The target was the bacterial ATP-dependent Clp protease adapter protein ClpS: MSKQNLEEIIQTGIADTELSTEISTAIKRPRKYKVLLLNDDYTPMDFVVEVLKHFFHLNEEVAIQVMLQVHFQGKGVCGVFTRDIAETKVALVNEYARMNQHPLLSSMEPE

The starting binder was a nanobody: QVQLQESGGGLVQPGGSLRLSCAASGFTLRDSMTSWVRQAPGEGREWVSVIMPGSSKTYYVDSVKGRFTIARDNVKNTLYLLMDSLKSDDTAVYYCAKDEDGGYFGGLRYWGQGTQVTVSS

Folding the sequences together gives this model.
């Protein structure tokens, strides 16, 4: 067997090592998701600020900034979280909005 | 009747400065949420800055923070946008706008005719 054939076998093993490294990297750095609020026609701006302060722990000035981004630009980023946390935040915000009879919608997307 | 008229646009070199004015009639600027919005050719409208009623708190889109200043003259009932360190990306028609009172996302918005700002070397 030539050195070139051995190098091909080693490269195949290197490919398995690179896959293992990528899996290990993914485990150490979980995929992150943006949690968003979306604009609508009826939600009070003060309610949006309350949601941002309560569920995302933003101070008042940052919460107002994000609310204005939602109002003027159609959507705003509330925070970035791991998938499970982002899903929980989205569900809690949407449930809270509906309990208060507002159409405010939260969603999520990959960072 | 609510009326808004912008002025002060023009051609300026990168790094230059301009002051836009918006004369308002039919409402009191102090009592209204008023803003600057811009639209570059072939693009949608982009919010630039807002000044809140009463408190005079001001907010900016990230791309203009530290370079633009919104101001309100309650005596003249005039809104200003002071633009410094202008970049080619700031080229747009600039509109002043008034949101309908009430504090809801979907209020009626009133617009001026716009003033052209061109940043070109």
């Amino acid at each position: 067997m030539s050195k070139q054939n051995l190098e091909e076998i080693i490269q195949t093993g290197i490919a398995d090592t690179e896959l293992s490294t990528e899996i290990s990297t993914a485990i150490k750095r979980p995929r992150k998701y943006k949690v968003l609020l979306l604009n609508d026609d009826y939600t009070p701006m003060d309610f949006v600020v309350e949601v941002l302060k309560h569920f995302f722990h933003l101070n008042e000035e940052v919460a107002i900034q994000v609310m204005l981004q939602v109002h003027f630009q159609g959507k705003g980023v509330c925070g970035v979280f791991t998938r499970d946390i982002a899903e929980t935040k989205v569900a809690l915000v949407n449930e809270y909005a509906r309990m208060n009879q507002h159409p405010l919608l939260s969603s999520m997307e990959p960072e | 009747q609510v009326q808004l008229q912008e002025s002060g646009g023009g051609l300026v070199q990168p790094g230059g400065s301009l002051r836009l004015s918006c004369a308002a009639s039919g409402f009191t600027l102090r009592d209204s949420m008023t803003s600057w919005v811009r639209q570059a050719p072939g693009e949608g409208r982009e919010w630039v800055s807002v000044i809140m009623p009463g408190s005079s708190k001001t907010y900016y889109v990230d791309s203009v923070k530290g370079r633009f200043t919104i101001a309100r003259d309650n005596v003249k009932n005039t809104l200003y946008l002071l633009m410094d360190s202008l970049k080619s990306d700031d080229t747009a028609v600039y509109y002043c706008a008034k949101d309908e009172d009430g504090g809801y996302f979907g209020g009626l918005r009133y617009w001026g005719q716009g003033t052209q700002v061109t940043v070109s070397s």

The site on ClpS comprised a loop, N39 to P44, and a helical surface bearing M45, V48 and much of the stretch from E61 to Q73. The nanobody's CDR3 ran along the loop and placed F105 in a pocket lined by target M45, V48, M67, V70 and H71. Binder M33, S35, W47 and V50 gathered around target F72, while CDR2 reached target E61, I64 and L68. Numbering is sequential along each chain and follows no antibody scheme.

All the structures and outcomes here were computed rather than measured, with each variant judged on its predicted interface. Each substitution was made in the best design so far, called the parent sequence.

K57→S, in CDR2, left predicted binding about the same. The lysine had formed a salt bridge with target E61, whereas serine found no lasting partner, and binder W47 also lost contact with target Q73. The salt bridge apparently contributed little, and the parent sequence kept K57.

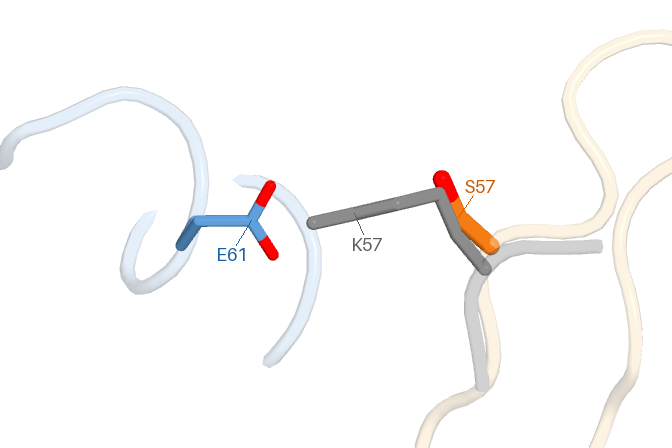
K57→S, with the old side chain in gray, the new one in orange and target E61 in blue. Each close-up shows one of several predicted models, with close polar atoms joined by dashes; the text follows the consensus of the predictions, so the two can differ.

F105→Q, in CDR3, made the nanobody more likely to bind, by the model. Glutamine kept the backbone hydrogen bond to target T43 and the packing against M45, V48, M67 and H71. It gave up contact with D40 and V70 but added a hydrogen bond to N39, and binder G106 gained a backbone bond to target D40. A flexible side chain may have fitted this polar-rimmed pocket more easily than a rigid ring. The variant became the parent sequence.

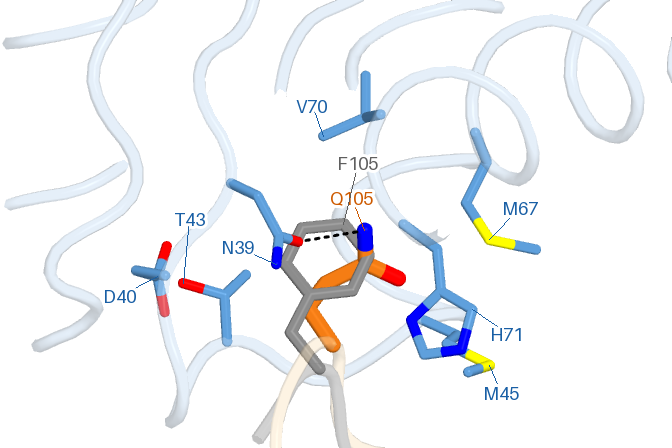
F105→Q among target N39, D40, T43, M45, M67, V70 and H71.

With S35→I, in CDR1, predicted binding was much weaker. The small serine had sat against target F72, and the branched isoleucine may have been too bulky for that space. The model could not place this variant on the target with confidence, so that explanation remained tentative.

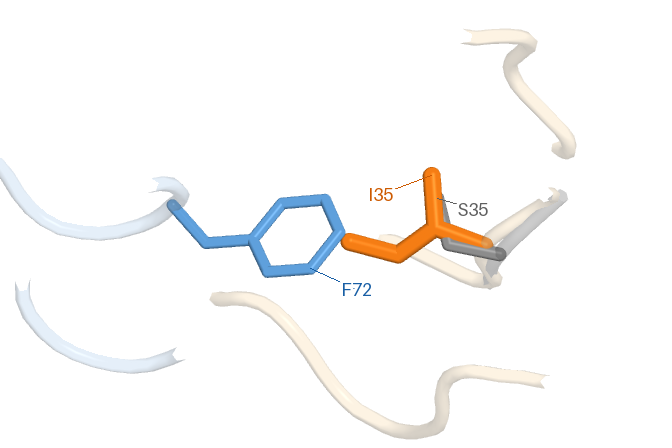
S35→I beside target F72, with the variant laid onto the earlier design's pose.

The CDR3 variant Y104→L was far less likely to bind, by the model. Tyrosine had rested on Y42 and P44 of the target loop, but leucine turned up at the pocket, against N39, V48, M67, V70 and H71. The backbone bonds from binder G103 to target M45 and from binder Q105 to target T43 both disappeared, suggesting that CDR3 had slipped out of register.

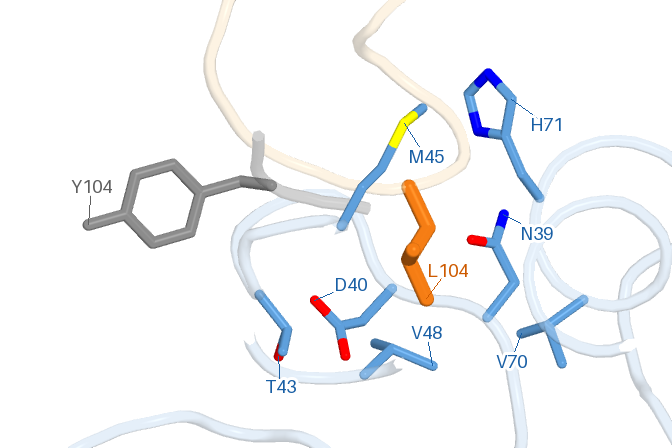
Y104→L near target N39, V48, V70 and H71, with the old binder laid onto the new pose.

G106→Y, further along CDR3, weakened predicted binding sharply. Glycine had paired its backbone with those of target D40 and D41; tyrosine merely leaned on D41. Binder Q105 also lost its backbone bond to target N39. Adding a side chain probably prevented the close approach of the two loops.

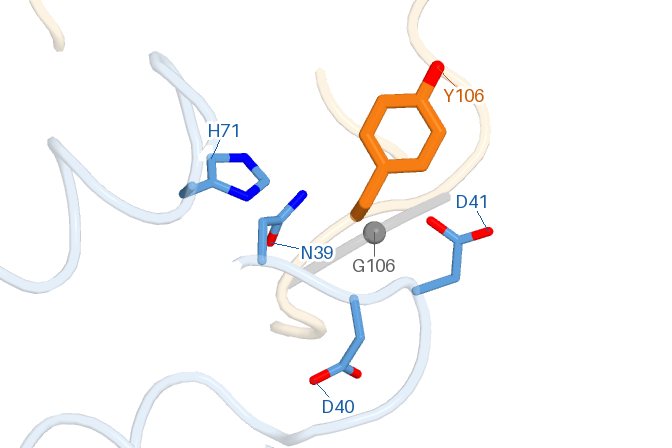
G106→Y with target N39, D40, D41 and H71.

In CDR2, Y59→H gave weaker predicted binding. Histidine still touched target I64 and L68 but lost tyrosine's hydrogen bond and packing with E61, and the salt bridge from binder K57 went too. The shorter side chain seemed unable to span both the hydrophobic patch and the acid beside it.

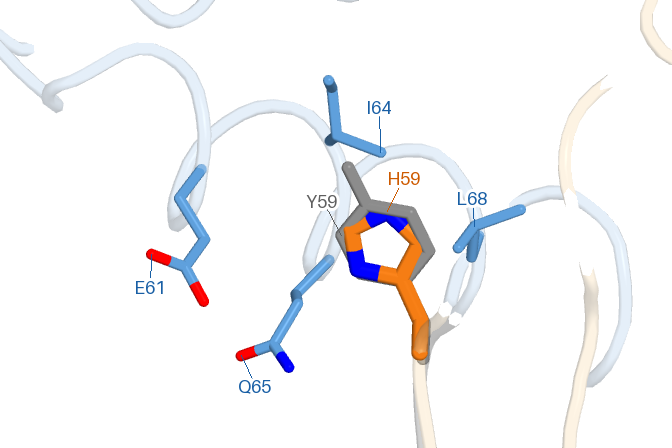
Y59→H against target E61, I64, Q65 and L68.

G106→D left the nanobody less likely to bind, by the model. Aspartate touched target D41 and made a backbone hydrogen bond to H71, but glycine's main-chain pairing with D40 and D41 was gone. A negative charge beside two target aspartates could have hurt, although the lost pairing, shared with the tyrosine variant, was the simpler explanation.

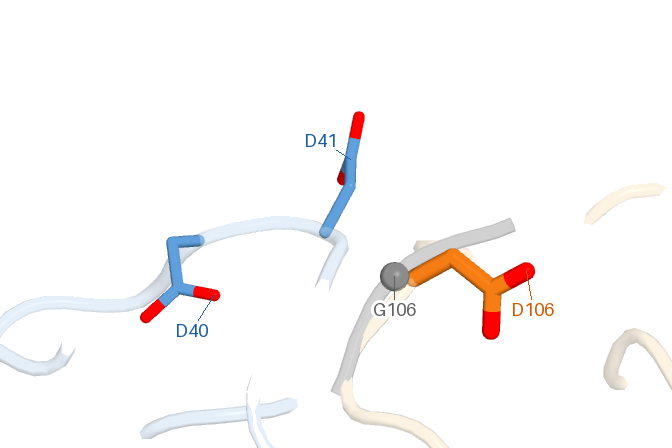
G106→D beside target D40 and D41.

After R109→N, near the end of CDR3, predicted binding was essentially unchanged. Arginine had hydrogen-bonded to target H71 and lain against F72, while asparagine made no persistent contact. Those interactions therefore looked dispensable, though R109 stayed in the parent sequence.

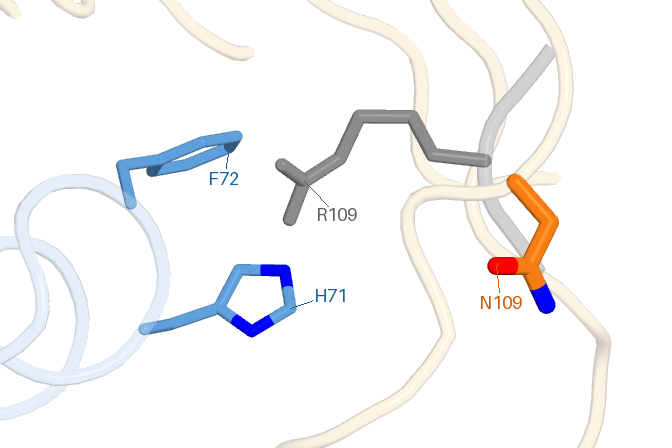
R109→N near target H71 and F72.

Next door, L108→P strengthened predicted binding. Leucine had had no stable contact with the target, but proline settled against F72. The nanobody framework also engaged more closely: V37 met target F72, and W47 gained contact with target Q65 and a backbone hydrogen bond with Q73. Binder K57 and Y59 meanwhile let go of target E61. Proline's ring may have shaped CDR3 to enclose F72 better, outweighing that loss. P108 was carried forward with Q105.

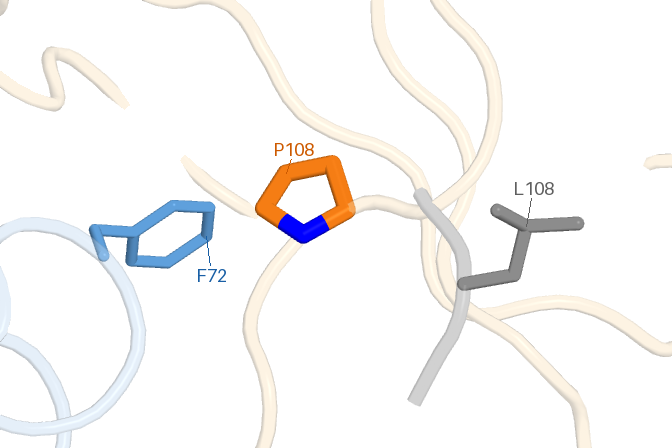
L108→P beside target F72, with the old binder laid onto the new pose.

G107→Y, also in CDR3, made binding much less likely, by the model. In the new parent sequence, glycine had shared a main-chain hydrogen bond with target H71. Tyrosine replaced this with packing against F72 and G74, while binder M33 lost contact with target F72 and binder Q105 lost its hydrogen bond to target H71. The ring probably disturbed an already close fit.

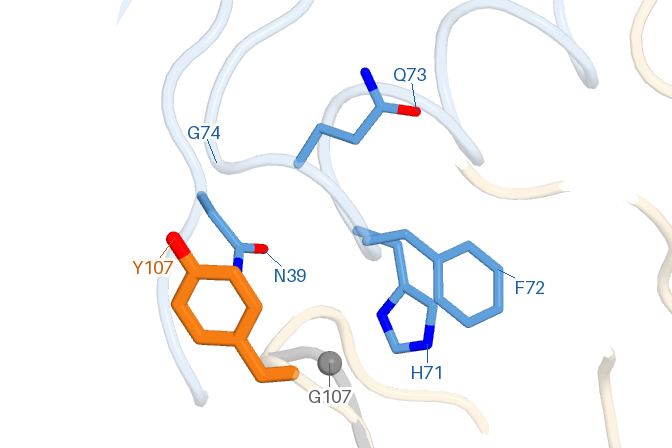
G107→Y with target N39, H71, F72, Q73 and G74.

For Y104→W, predicted binding was weaker. Tryptophan covered target Y42 and P44 as tyrosine had, but the backbone bond between binder G107 and target H71 was lost. The larger ring may have nudged the rest of CDR3; its own contacts did not explain the decline.

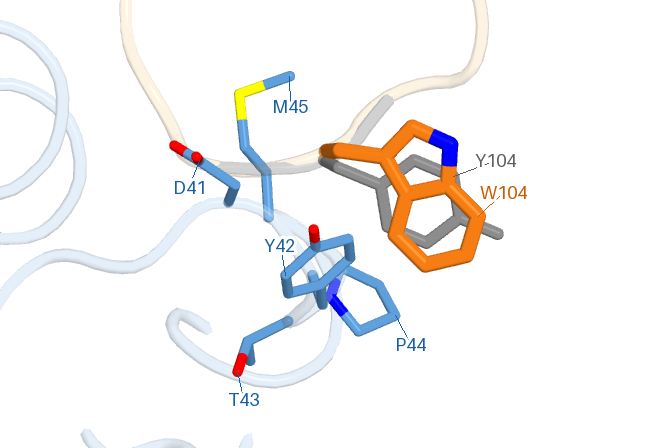
Y104→W along target D41, Y42, T43, P44 and M45.

D99→Q, near the start of CDR3, produced much weaker predicted binding. Glutamine still hydrogen-bonded to target H71 and additionally reached M45, yet binder G107 lost its backbone pairing with H71. A hydrogen bond from position 99 was evidently not enough, and aspartate's short reach or its charge may have mattered.

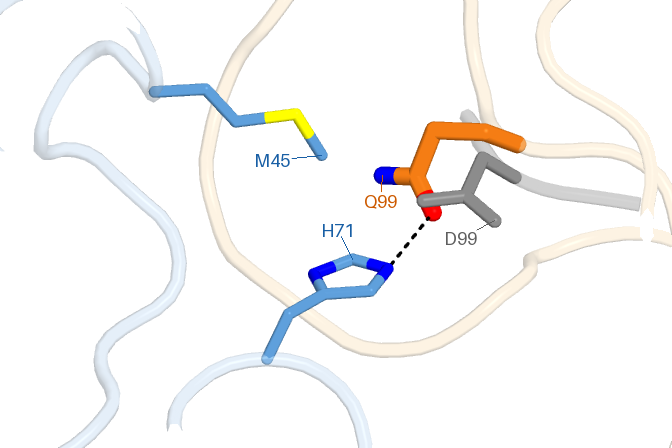
D99→Q near target M45 and H71.

The Q105→E variant was less likely to bind, by the model. Glutamate, nearly identical in shape, retained the backbone bond to target T43, hydrogen bonding to H71 and most of the pocket contacts, though it no longer packed against T43. The probable cost was burying a charge among target M45, V48 and M67.

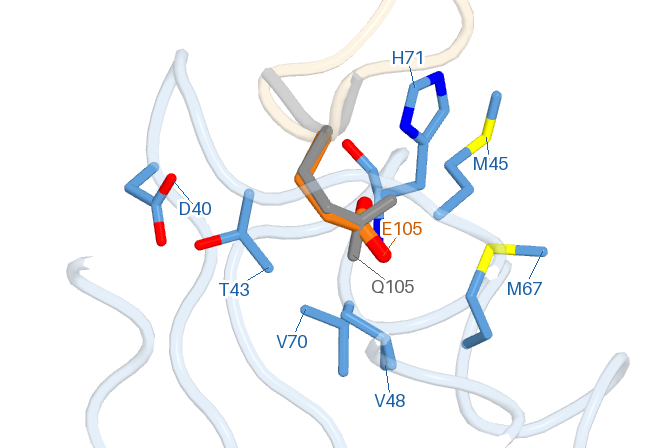
Q105→E among target D40, T43, M45, V48, M67, V70 and H71.

D99→H weakened predicted binding. Histidine preserved a hydrogen bond to target H71 and added contact with F72. However, binder M33 came away from F72, and binder W47 lost its contact with target Q65 and its backbone bond with Q73. The ring seemed to gain its place at the expense of the surrounding interface.

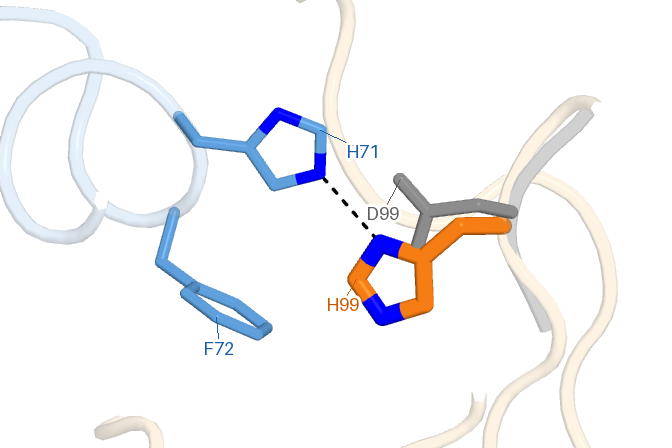
D99→H beside target H71 and F72.

With P108→M, the nanobody was far less likely to bind, by the model. Like the original leucine, methionine failed to engage the target. Proline's contact with target F72 vanished, as did those of binder V37 with F72 and binder W47 with target Q65. Binder K57 and Y59 regained their bonds to target E61 without rescuing the variant, which suggested that enclosing F72 was worth more.

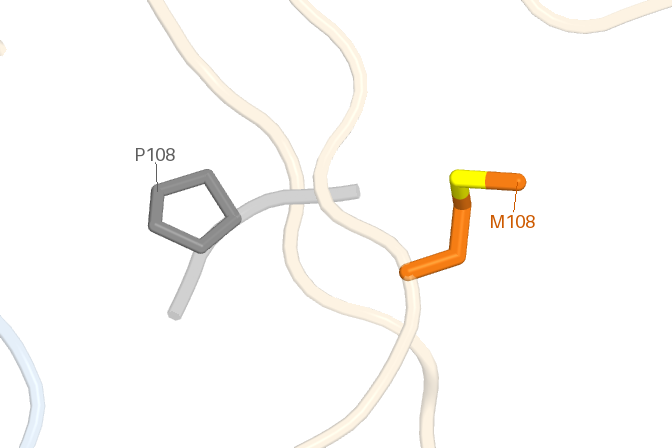
P108→M, with the old binder laid onto the new pose and no target residue close enough to draw.

Predicted binding for D99→L was much weaker. Leucine lay against target H71 and F72 but could not replace aspartate's hydrogen bond. Binder M33 lost contact with F72, and binder G106 lost its backbone bond to target N39. Together with glutamine and histidine, this pointed to a need for a small, acidic side chain here.

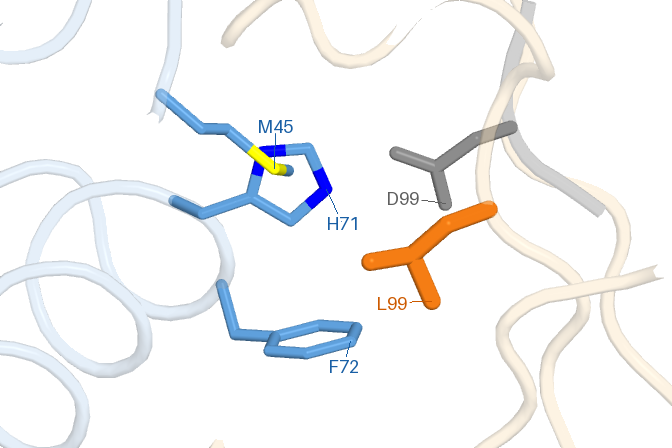
D99→L with target M45, H71 and F72.

G106→R made binding less likely, by the model. Arginine touched target D41 without forming a salt bridge, and glycine's backbone bonds to N39 and D40 were lost, along with that of binder G107 to target H71. Aromatic, acidic and basic replacements had now all fared worse, implying that glycine's size or backbone freedom counted for more than charge.

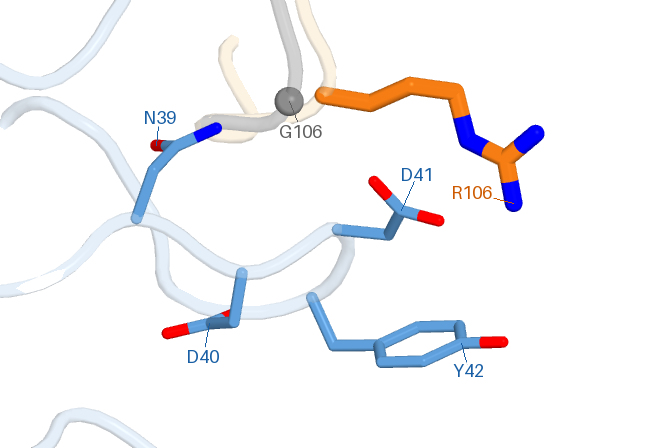
G106→R along target N39, D40, D41 and Y42.

Back in the pocket, Q105→M gave stronger predicted binding. Methionine surrendered glutamine's hydrogen bond to target H71 but kept its packing and the backbone bond to T43, and it also reached V70. Elsewhere, binder W47 hydrogen-bonded to target Q69, binder G106 gained a backbone bond to target H71, and binder K57 recovered its salt bridge with target E61. Methionine plausibly combined glutamine's flexibility with a hydrophobicity suited to the pocket lining. This variant became the parent sequence.

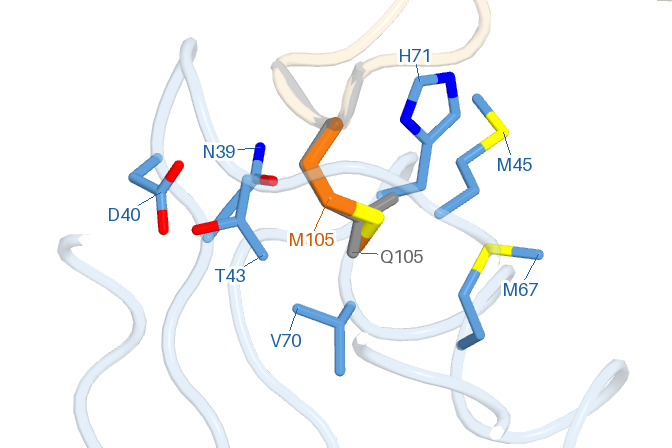
Q105→M among target N39, D40, T43, M45, M67, V70 and H71.

M105→N left the nanobody much less likely to bind, by the model. Asparagine added a backbone bond to target D40 and a hydrogen bond to H71, but no longer packed against T43 or V70. Binder Y104 shifted from target P44 toward D41, and framework bonds to target Q69 and Q73 were lost. The side chain was probably too short and polar to fill the pocket.

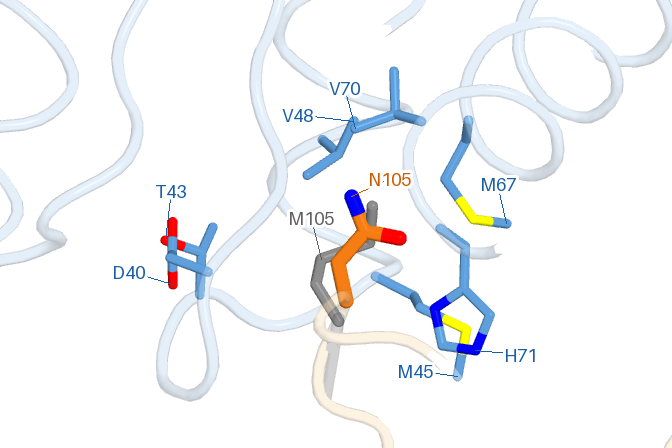
M105→N among target D40, T43, M45, V48, M67, V70 and H71.

The best design overall carried F105→M, reached by way of glutamine, and L108→P. Its interface was modelled with confidence, and its predicted binding was much stronger than that of the starting nanobody.

Its sequence was: QVQLQESGGGLVQPGGSLRLSCAASGFTLRDSMTSWVRQAPGEGREWVSVIMPGSSKTYYVDSVKGRFTIARDNVKNTLYLLMDSLKSDDTAVYYCAKDEDGGYMGGPRYWGQGTQVTVSS

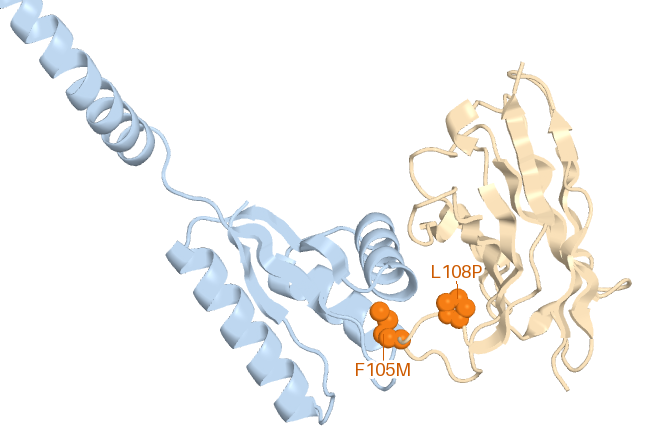
The final complex, with ClpS in pale blue, the nanobody in pale orange and its substituted side chains, M105 and P108, as orange spheres.

Against ClpS, the predictions favored a long, flexible, uncharged side chain at binder position 105, in the pocket formed by target M45, V48, M67, V70 and H71. Methionine served best, and glutamine did better than phenylalanine or glutamate; short, polar asparagine did poorly. Around that anchor, they favored a CDR3 whose backbone could hydrogen-bond directly to target N39, D40, T43, M45 and H71. That meant keeping glycine at binder positions 106 and 107, tyrosine at 104 over target Y42 and P44, and aspartate at 99 beside target H71.

The predictions also favored a close enclosure of target F72 by binder M33, S35, V37, W47, V50 and P108, with a small residue at 35 and proline rather than a long aliphatic chain at 108. Binder Y59 was worth keeping against target E61, I64 and L68, whereas the charged side chains of binder K57 and R109 could each be lost with little predicted effect when tested. The changes to avoid were a charge in the pocket, side chains on the glycines just after it, and extra bulk near target H71 and F72, where a new contact often came at the price of existing ones.